Sequence variants of a 78-residue minibinder against a BolA-family protein

The target surface in this study poses a mixed chemical problem. Nonpolar side chains (Leu74, Pro77, Leu82, Phe91) lie among basic ones (Arg81, Lys92) and several histidines, with a single acidic residue, Asp88, close by. A binder has to cover the greasy parts while finding partners for the charged and polar ones. The target is a BolA protein from the Candida/Lodderomyces clade, possibly one domain of it. All structures and binding outcomes below are computed; none is measured.

Target sequence: MFRRCIKSMSTSVSTKGPIETSIANKLTTNFKPTFLEVRNDSHKHAGHHGLRGATNTTESHFFVKMQSEAFNGLNLPSRHRLVYGALDDEFKNHGLHALQMKLKGTNETMN

Starting binder sequence: METFTEEEIEEIIADVLEELGYENAELKKVEQGVDEDGVEYVMLDLRANEKDSILLIEILAWKENGEIKARAGIQIED

Co-folded model of the target and the binder:
Amino acid sequence: MFRRCIKSMSTSVSTKGPIETSIANKLTTNFKPTFLEVRNDSHKHAGHHGLRGATNTTESHFFVKMQSEAFNGLNLPSRHRLVYGALDDEFKNHGLHALQMKLKGTNETMN
Amino acid sequence: METFTEEEIEEIIADVLEELGYENAELKKVEQGVDEDGVEYVMLDLRANEKDSILLIEILAWKENGEIKARAGIQIED
């Protein structure tokens, strides 16, 4: 079998990082959302005391806004717990530091 | 309903703030209870100042298999 060396292809400037991609994929799979926004807010926390000595400073803080039938009938703490459970690996092993969330059921409006 | 003692809440705050790297935050709100699956939880809203920013820190802690788990979100207030 001939082994081929393949030069890396250039990526666009707007390519998402691996943690953002994993968050979006896991939330889509686990919650089948009718709306999903994942935003990397790590730049807003640059230079803050909480990131001193951290190995992940570029994909450490995220904002998630999500609407899903999975949240129907659940109170806010229950919704947060479900999302934290789905992203447990990112918190434990990949340096996700903090996650701000706005989570809605499909029977709710954005007031 | 009180699902966590004051001592447990103080320990949760101290542990999370240490992990996040913050020394002090003012506790603004405590909400505790048991969810639809029988999971005991507490949600804590804290406020901290860092330089010219106000940080809003939300801690959720819950009991799972004899352990207390906690996670936090941080928002910078404009």

In the starting complex, the binder meets the target through the end of helix 1, the loop after it, and its four strands. Each variant below is compared with the reference, which is the best design so far; a variant predicted to bind better becomes the new reference.

1. When Leu60Phe is introduced into the reference, binding to the target is predicted to weaken. Binder residue 60 sits on strand 3, where leucine packs against target Pro77, His80, Arg81 and Tyr84. Phenylalanine touches the same four residues, so the contacts do not explain the loss; the larger ring may simply fit less well. The starting design remains the reference.

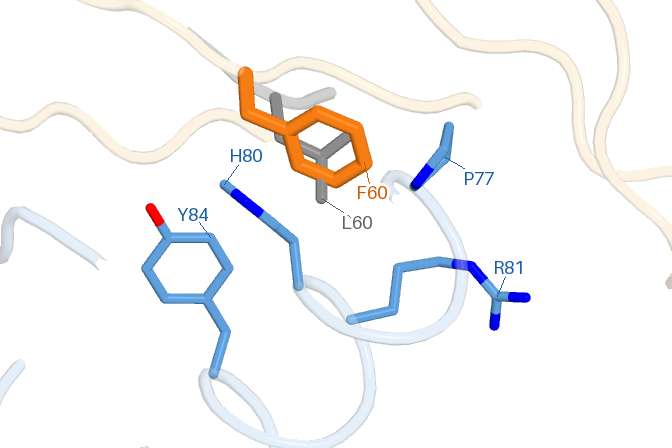
Close-up of Leu60Phe, with the old side chain in gray, the new one in orange and target residues Pro77, His80, Arg81 and Tyr84 in blue. These views use one predicted model apiece and draw its polar contacts as dashes; the description keeps to bonds found in a majority of the models.

2. Under Glu36Asn, the predicted affinity of this binder moves sharply upward. Residue 36 lies in the loop between strands 1 and 2. Glutamate there packs on target Leu74 and hydrogen-bonds to Ser78 and to the backbone of Asn75. Asparagine keeps all of these, also packs on Ser78, and adds a hydrogen bond from its own backbone to Ser78. Elsewhere, binder Lys69 gains a salt bridge with target Asp88. A plausible reason is that a neutral amide suits this polar spot better than a full negative charge. Glu36Asn is carried forward.

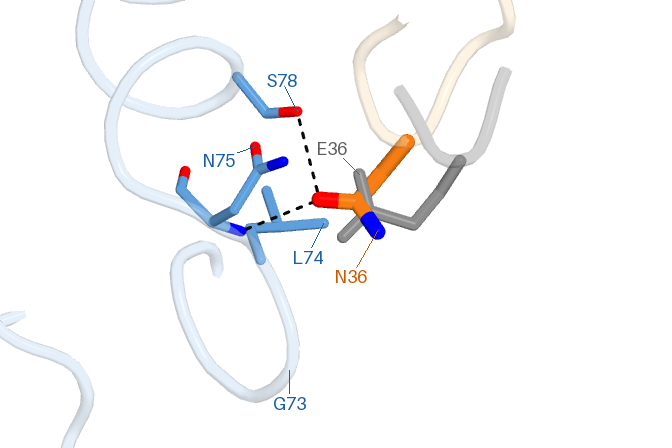
Close-up of Glu36Asn with target residues Gly73, Leu74, Asn75 and Ser78.

3. Mutant Asp35Gln; the predicted target binding is diminished. Residue 35 is on strand 1, where aspartate packs on target Ser78 and forms a salt bridge with Arg81. Glutamine hydrogen-bonds to Arg81 and to the backbone of Pro77, and packs on both residues. The new contacts are not few, but glutamine carries no charge, and the lost salt bridge probably accounts for the decline. The reference keeps Asp35.

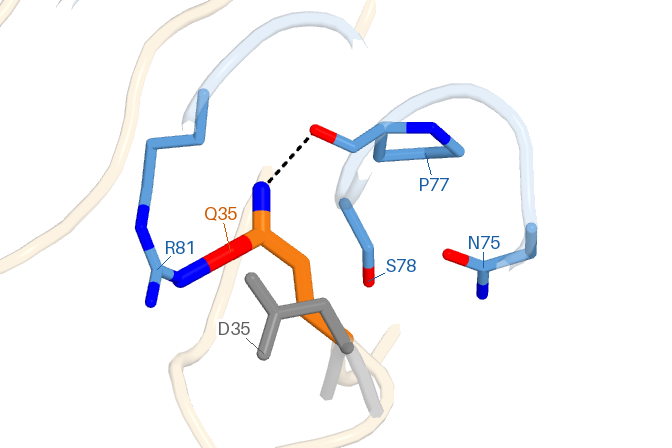
Close-up of Asp35Gln with target residues Asn75, Pro77, Ser78 and Arg81.

4. When Leu20Phe and Gln75Met are introduced together into the reference, binding is predicted to weaken severely. Leu20, at the end of helix 1, packs on target His97 and shares a backbone hydrogen bond with Gly50. Phenylalanine packs on His97 and Ala98, but the backbone bond is gone. On strand 4, Gln75 packs on and hydrogen-bonds to target Gln100; methionine, lacking a polar group suited to that bond, only packs. The Lys69 salt bridge with Asp88 also disappears. The pair does not show which mutation does the damage, and neither is kept.

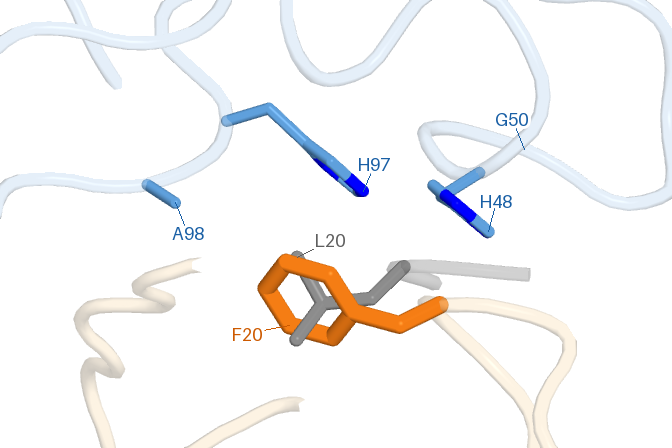
Close-up of Leu20Phe with target residues His48, Gly50, His97 and Ala98.

5. Under Asp37Phe, the predicted affinity of this binder moves upward. Residue 37 is in the same loop as Asn36. Aspartate makes a salt bridge with target Arg81; phenylalanine gives that up and packs on Leu74, Ser78 and Leu82 instead. With two leucines within reach, a nonpolar side chain likely gains more than the lost charge pairing costs, particularly as Asp35 still pairs with Arg81. Asp37Phe joins the reference.

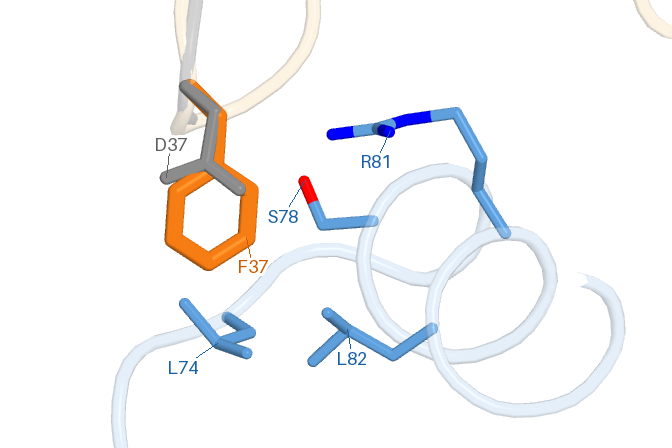
Close-up of Asp37Phe with target residues Leu74, Ser78, Arg81 and Leu82.

6. Double mutant Val39Gln and Arg71Met; the predicted target binding is greatly diminished. Residue 39, on strand 2, packs on target Arg81 as either valine or glutamine. Arg71, on strand 4, packs on Tyr84 and Phe91 and forms a salt bridge with Asp88. Methionine is uncharged, so the salt bridge goes; it packs on Tyr84 and Met101. That loss is a likely contributor, but the two mutations are not separated. The reference is unchanged.

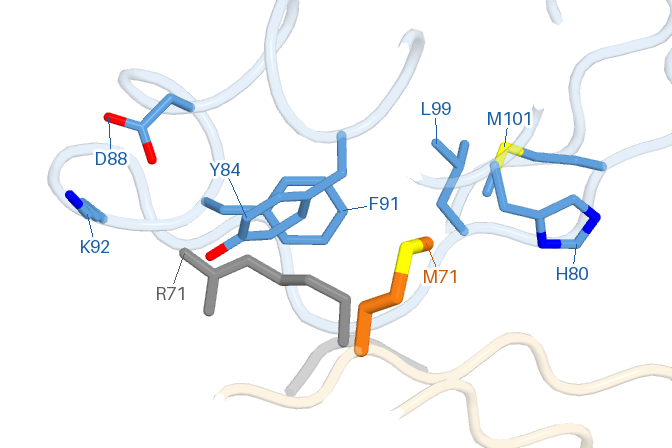
Close-up of Arg71Met with target residues His80, Tyr84, Asp88, Phe91, Lys92, Leu99 and Met101.

7. When Ser53Ala and Ile74Phe are introduced together into the reference, binding to the target is predicted to weaken. Residue 53, on strand 3, has no steady target contact before or after. Ile74, on strand 4, packs on target His45 and Ala98; phenylalanine adds His61. Yet the neighboring Gln75 loses its hydrogen bond to Gln100, perhaps because the bulkier ring disturbs the strand's fit. The variant is set aside, with the two effects unseparated.

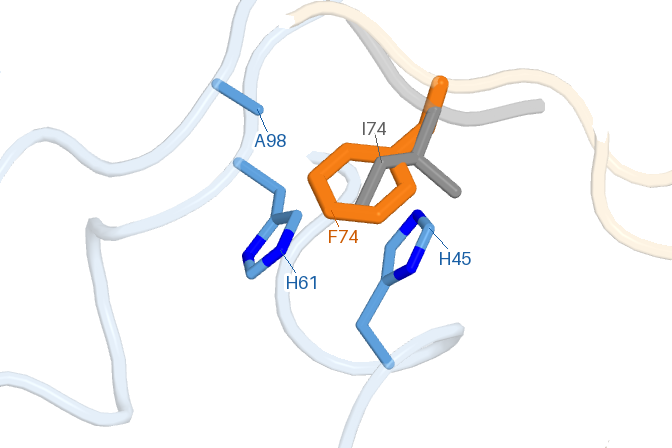
Close-up of Ile74Phe with target residues His45, His61 and Ala98.

8. Under Glu7Lys, the predicted affinity of this binder hardly moves. Residue 7 is on helix 1 and has no steady contact with the target as glutamate or as lysine. Even a full reversal of charge seems to matter little at this distance. The reference keeps Glu7.

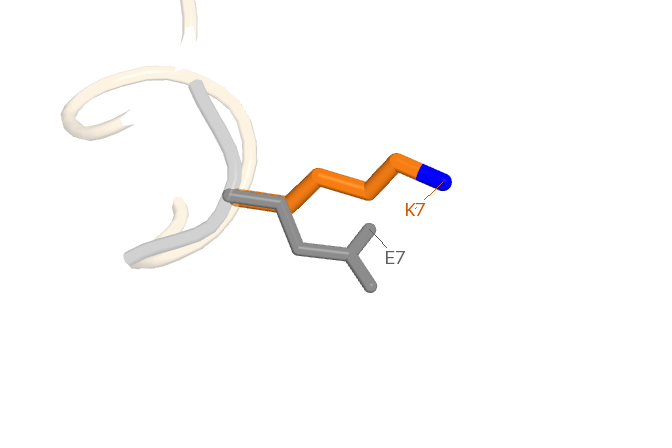
Close-up of Glu7Lys, where no target residue is close enough to be drawn.

9. Mutant Glu19Asp; the predicted target binding is essentially preserved. Residue 19, near the end of helix 1, makes only marginal contact with target Gly50 and His97. The shorter aspartate keeps a slight touch on His97 alone. The charge is the same and there is little contact to lose, which fits the flat result. Glu19 stays in the reference.

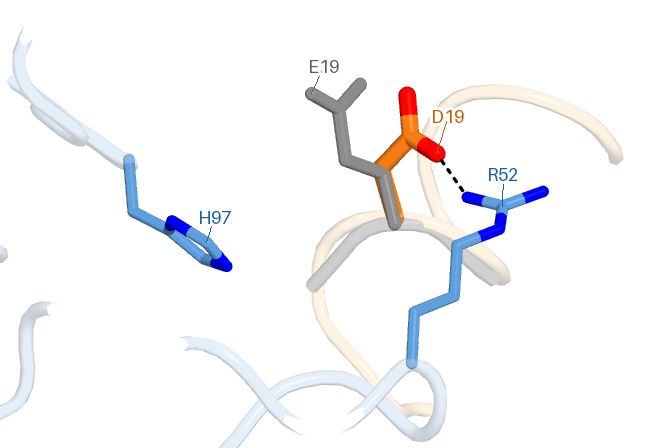
Close-up of Glu19Asp with target residues Arg52 and His97.

10. When Gln75Glu is introduced into the reference, predicted binding to the target is left essentially unchanged. On strand 4, glutamate packs on and hydrogen-bonds to target Gln100 just as glutamine does. The two side chains are similar in size, and the added charge appears to make no difference here. The reference retains Gln75.

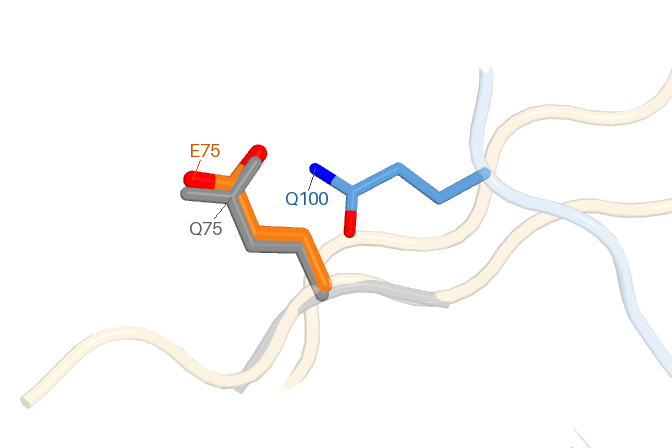
Close-up of Gln75Glu with target residue Gln100.

11. Under Trp62Asp, the predicted affinity of this binder moves far downward. Trp62, on strand 3, packs on target Arg81 and Tyr84. Aspartate forms a salt bridge with Arg81 but no longer covers Tyr84. Around it, Asp35 loses its own salt bridge with Arg81, Leu60 no longer packs on that arginine, and Phe37 no longer packs on Leu74. The small acid probably cannot replace the broad aromatic surface of tryptophan. Trp62 stays.

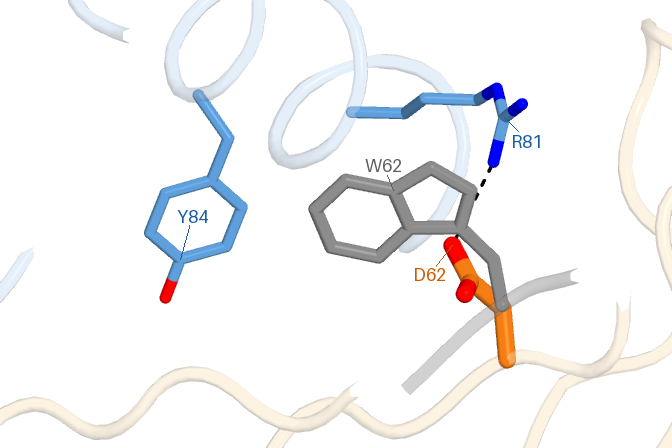
Close-up of Trp62Asp with target residues Arg81 and Tyr84.

12. Mutant Glu50Asp; the predicted target binding is essentially preserved. Residue 50 is on strand 2, where glutamate packs on target His48 and hydrogen-bonds to it. Aspartate, one carbon shorter with the same charge, does both as well, which agrees with the small effect. The reference keeps Glu50.

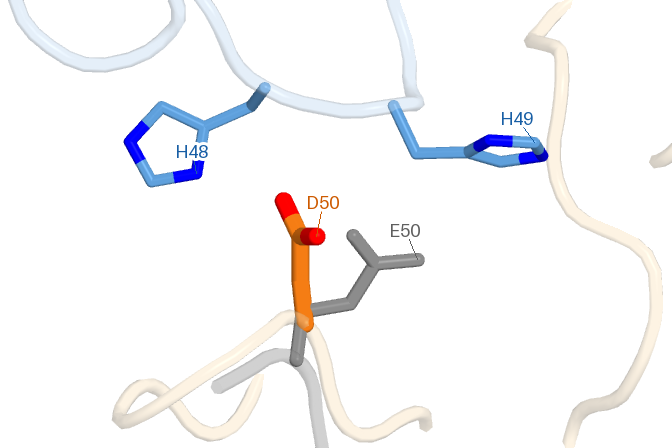
Close-up of Glu50Asp with target residues His48 and His49.

13. When Met43Leu is introduced into the reference, predicted binding to the target is left essentially unchanged. Met43, on strand 2, packs on target Pro77. Leucine loses that packing and only grazes Leu76. Since one nonpolar side chain replaces another at no visible cost, this contact probably contributes little. Met43 is retained.

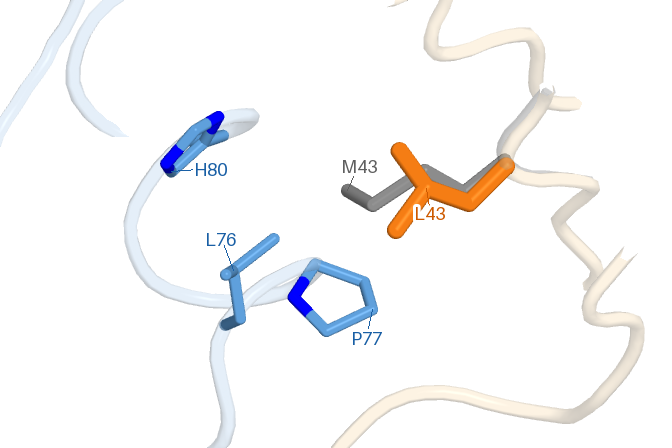
Close-up of Met43Leu with target residues Leu76, Pro77 and His80.

14. Under Asp35His combined with Ile74Gln, the predicted affinity of this binder moves far downward. At residue 35, histidine packs on target Pro77 and Arg81 but lacks aspartate's negative charge, and the salt bridge with Arg81 is lost. At residue 74, glutamine still packs on His45 and Ala98 and adds a hydrogen bond to His61. Binder Glu64 picks up a salt bridge with Arg81, without rescuing the prediction. The loss at position 35 echoes Asp35Gln, though the share due to Ile74Gln is unknown. Neither mutation is kept.

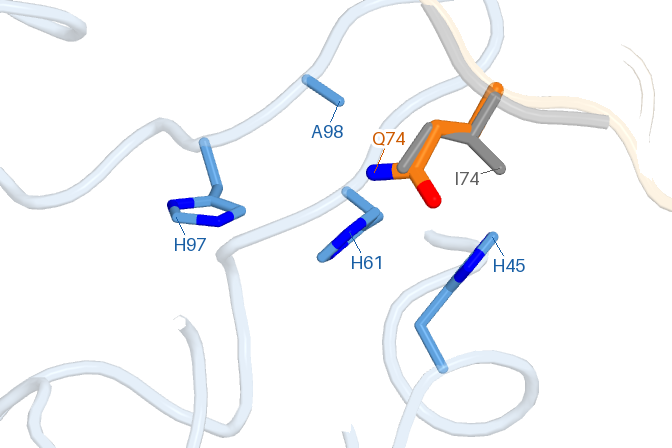
Close-up of Ile74Gln with target residues His45, His61, His97 and Ala98.

15. Double mutant Leu20Tyr and Trp62Glu; the predicted target binding is greatly diminished. Tyrosine at residue 20 packs on target His97 and Ala98 and hydrogen-bonds to the backbone of His97. Glutamate at residue 62 packs on Arg81 and forms a salt bridge with it, but the packing on Tyr84 is gone. Asp35 again loses its salt bridge with Arg81. As with Trp62Asp, an acid likely makes a poor substitute for the large aromatic, although the effect of Leu20Tyr is not isolated. The reference stands.

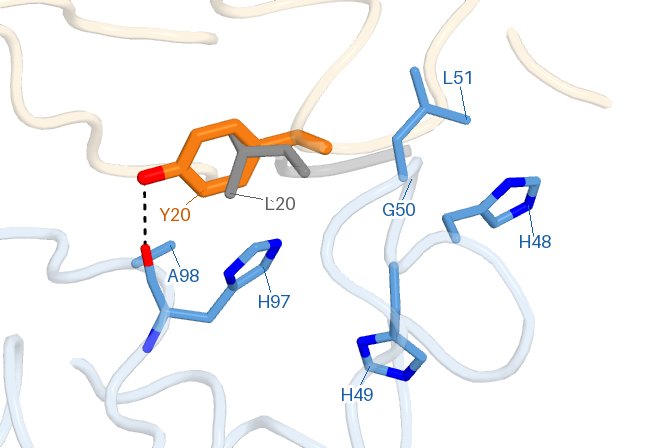
Close-up of Leu20Tyr with target residues His48, His49, Gly50, Leu51, His97 and Ala98.

16. When Phe37Met is introduced into the reference, predicted binding to the target is left essentially unchanged. In the loop between strands 1 and 2, methionine keeps the packing on target Ser78 and Leu82 but gives up Leu74. Both side chains are sizable and nonpolar, which may be what this position chiefly needs. Phe37 remains in the reference.

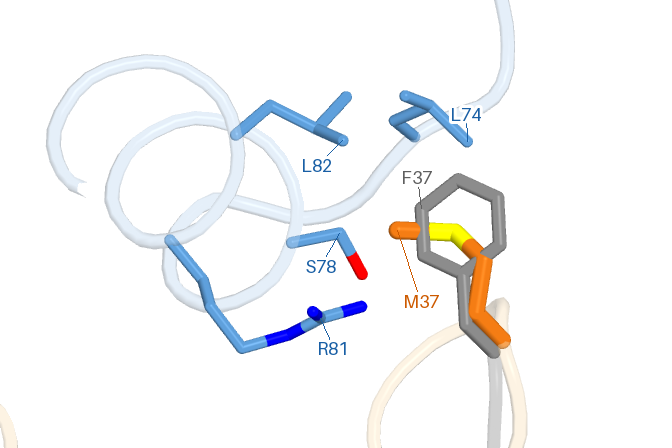
Close-up of Phe37Met with target residues Leu74, Ser78, Arg81 and Leu82.

17. Under Asn36Gln combined with Leu55His, the predicted affinity of this binder moves upward. The longer glutamine at residue 36 keeps both hydrogen bonds to target Ser78, one from its side chain and one from its backbone. Its side chain also bonds to the backbones of Gly73 and Asn75 and packs on Leu74 and Asn75. Residue 55, on strand 3, has no steady target contact as leucine; histidine packs on His48. Greater reach at position 36 may help, but the gain cannot be divided between the two mutations. Both are carried forward.

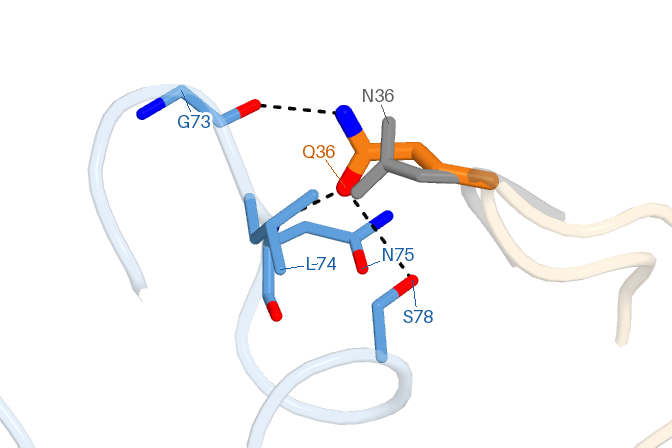
Close-up of Asn36Gln with target residues Gly73, Leu74, Asn75 and Ser78.

The last variant is the best design overall. It differs from the starting binder by Glu36Gln, Asp37Phe and Leu55His, and its predicted binding is far better than that of the start.

Best binder sequence: METFTEEEIEEIIADVLEELGYENAELKKVEQGVDQFGVEYVMLDLRANEKDSIHLIEILAWKENGEIKARAGIQIED

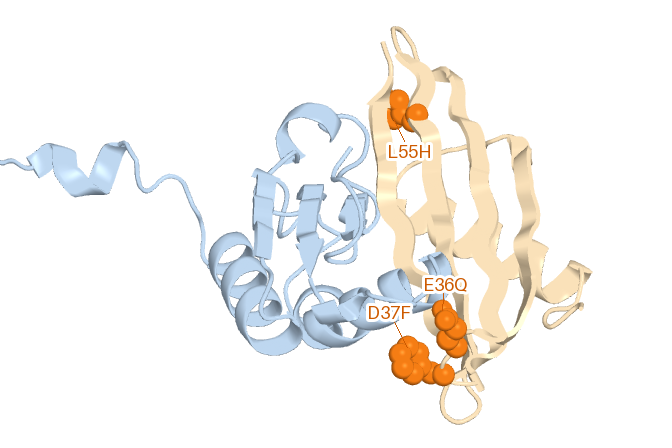
The whole complex, with the target in pale blue, the binder in pale orange and the side chains that differ from the start as orange spheres.

What this target wants from a binder, as far as the predictions show, is a nonpolar and aromatic core with a few well-placed polar and charged groups. At position 62 they favor tryptophan over target Arg81 and Tyr84; both acidic replacements fare much worse, one of them alone. At position 60 they favor leucine over phenylalanine. Position 37 calls for a large nonpolar side chain near Leu74 and Leu82, with phenylalanine and methionine about equal.

Position 35 favors aspartate, whose negative charge pairs with Arg81. Position 36 favors a neutral amide facing Asn75 and Ser78: asparagine clearly improves on glutamate, while the further step to glutamine is tested only alongside Leu55His. Arg71, which pairs with Asp88, and Leu20 and Ile74, which pack near the target histidines, look worth keeping, but their replacements are tried only in pairs, so that advice is tentative.

Positions 7, 19, 43, 50 and 75 tolerate the single conservative or distant changes tried there. The predictions advise against trading the aromatic at 62 for an acid, or removing the charge at 35, even when the substitute forms new contacts with Arg81.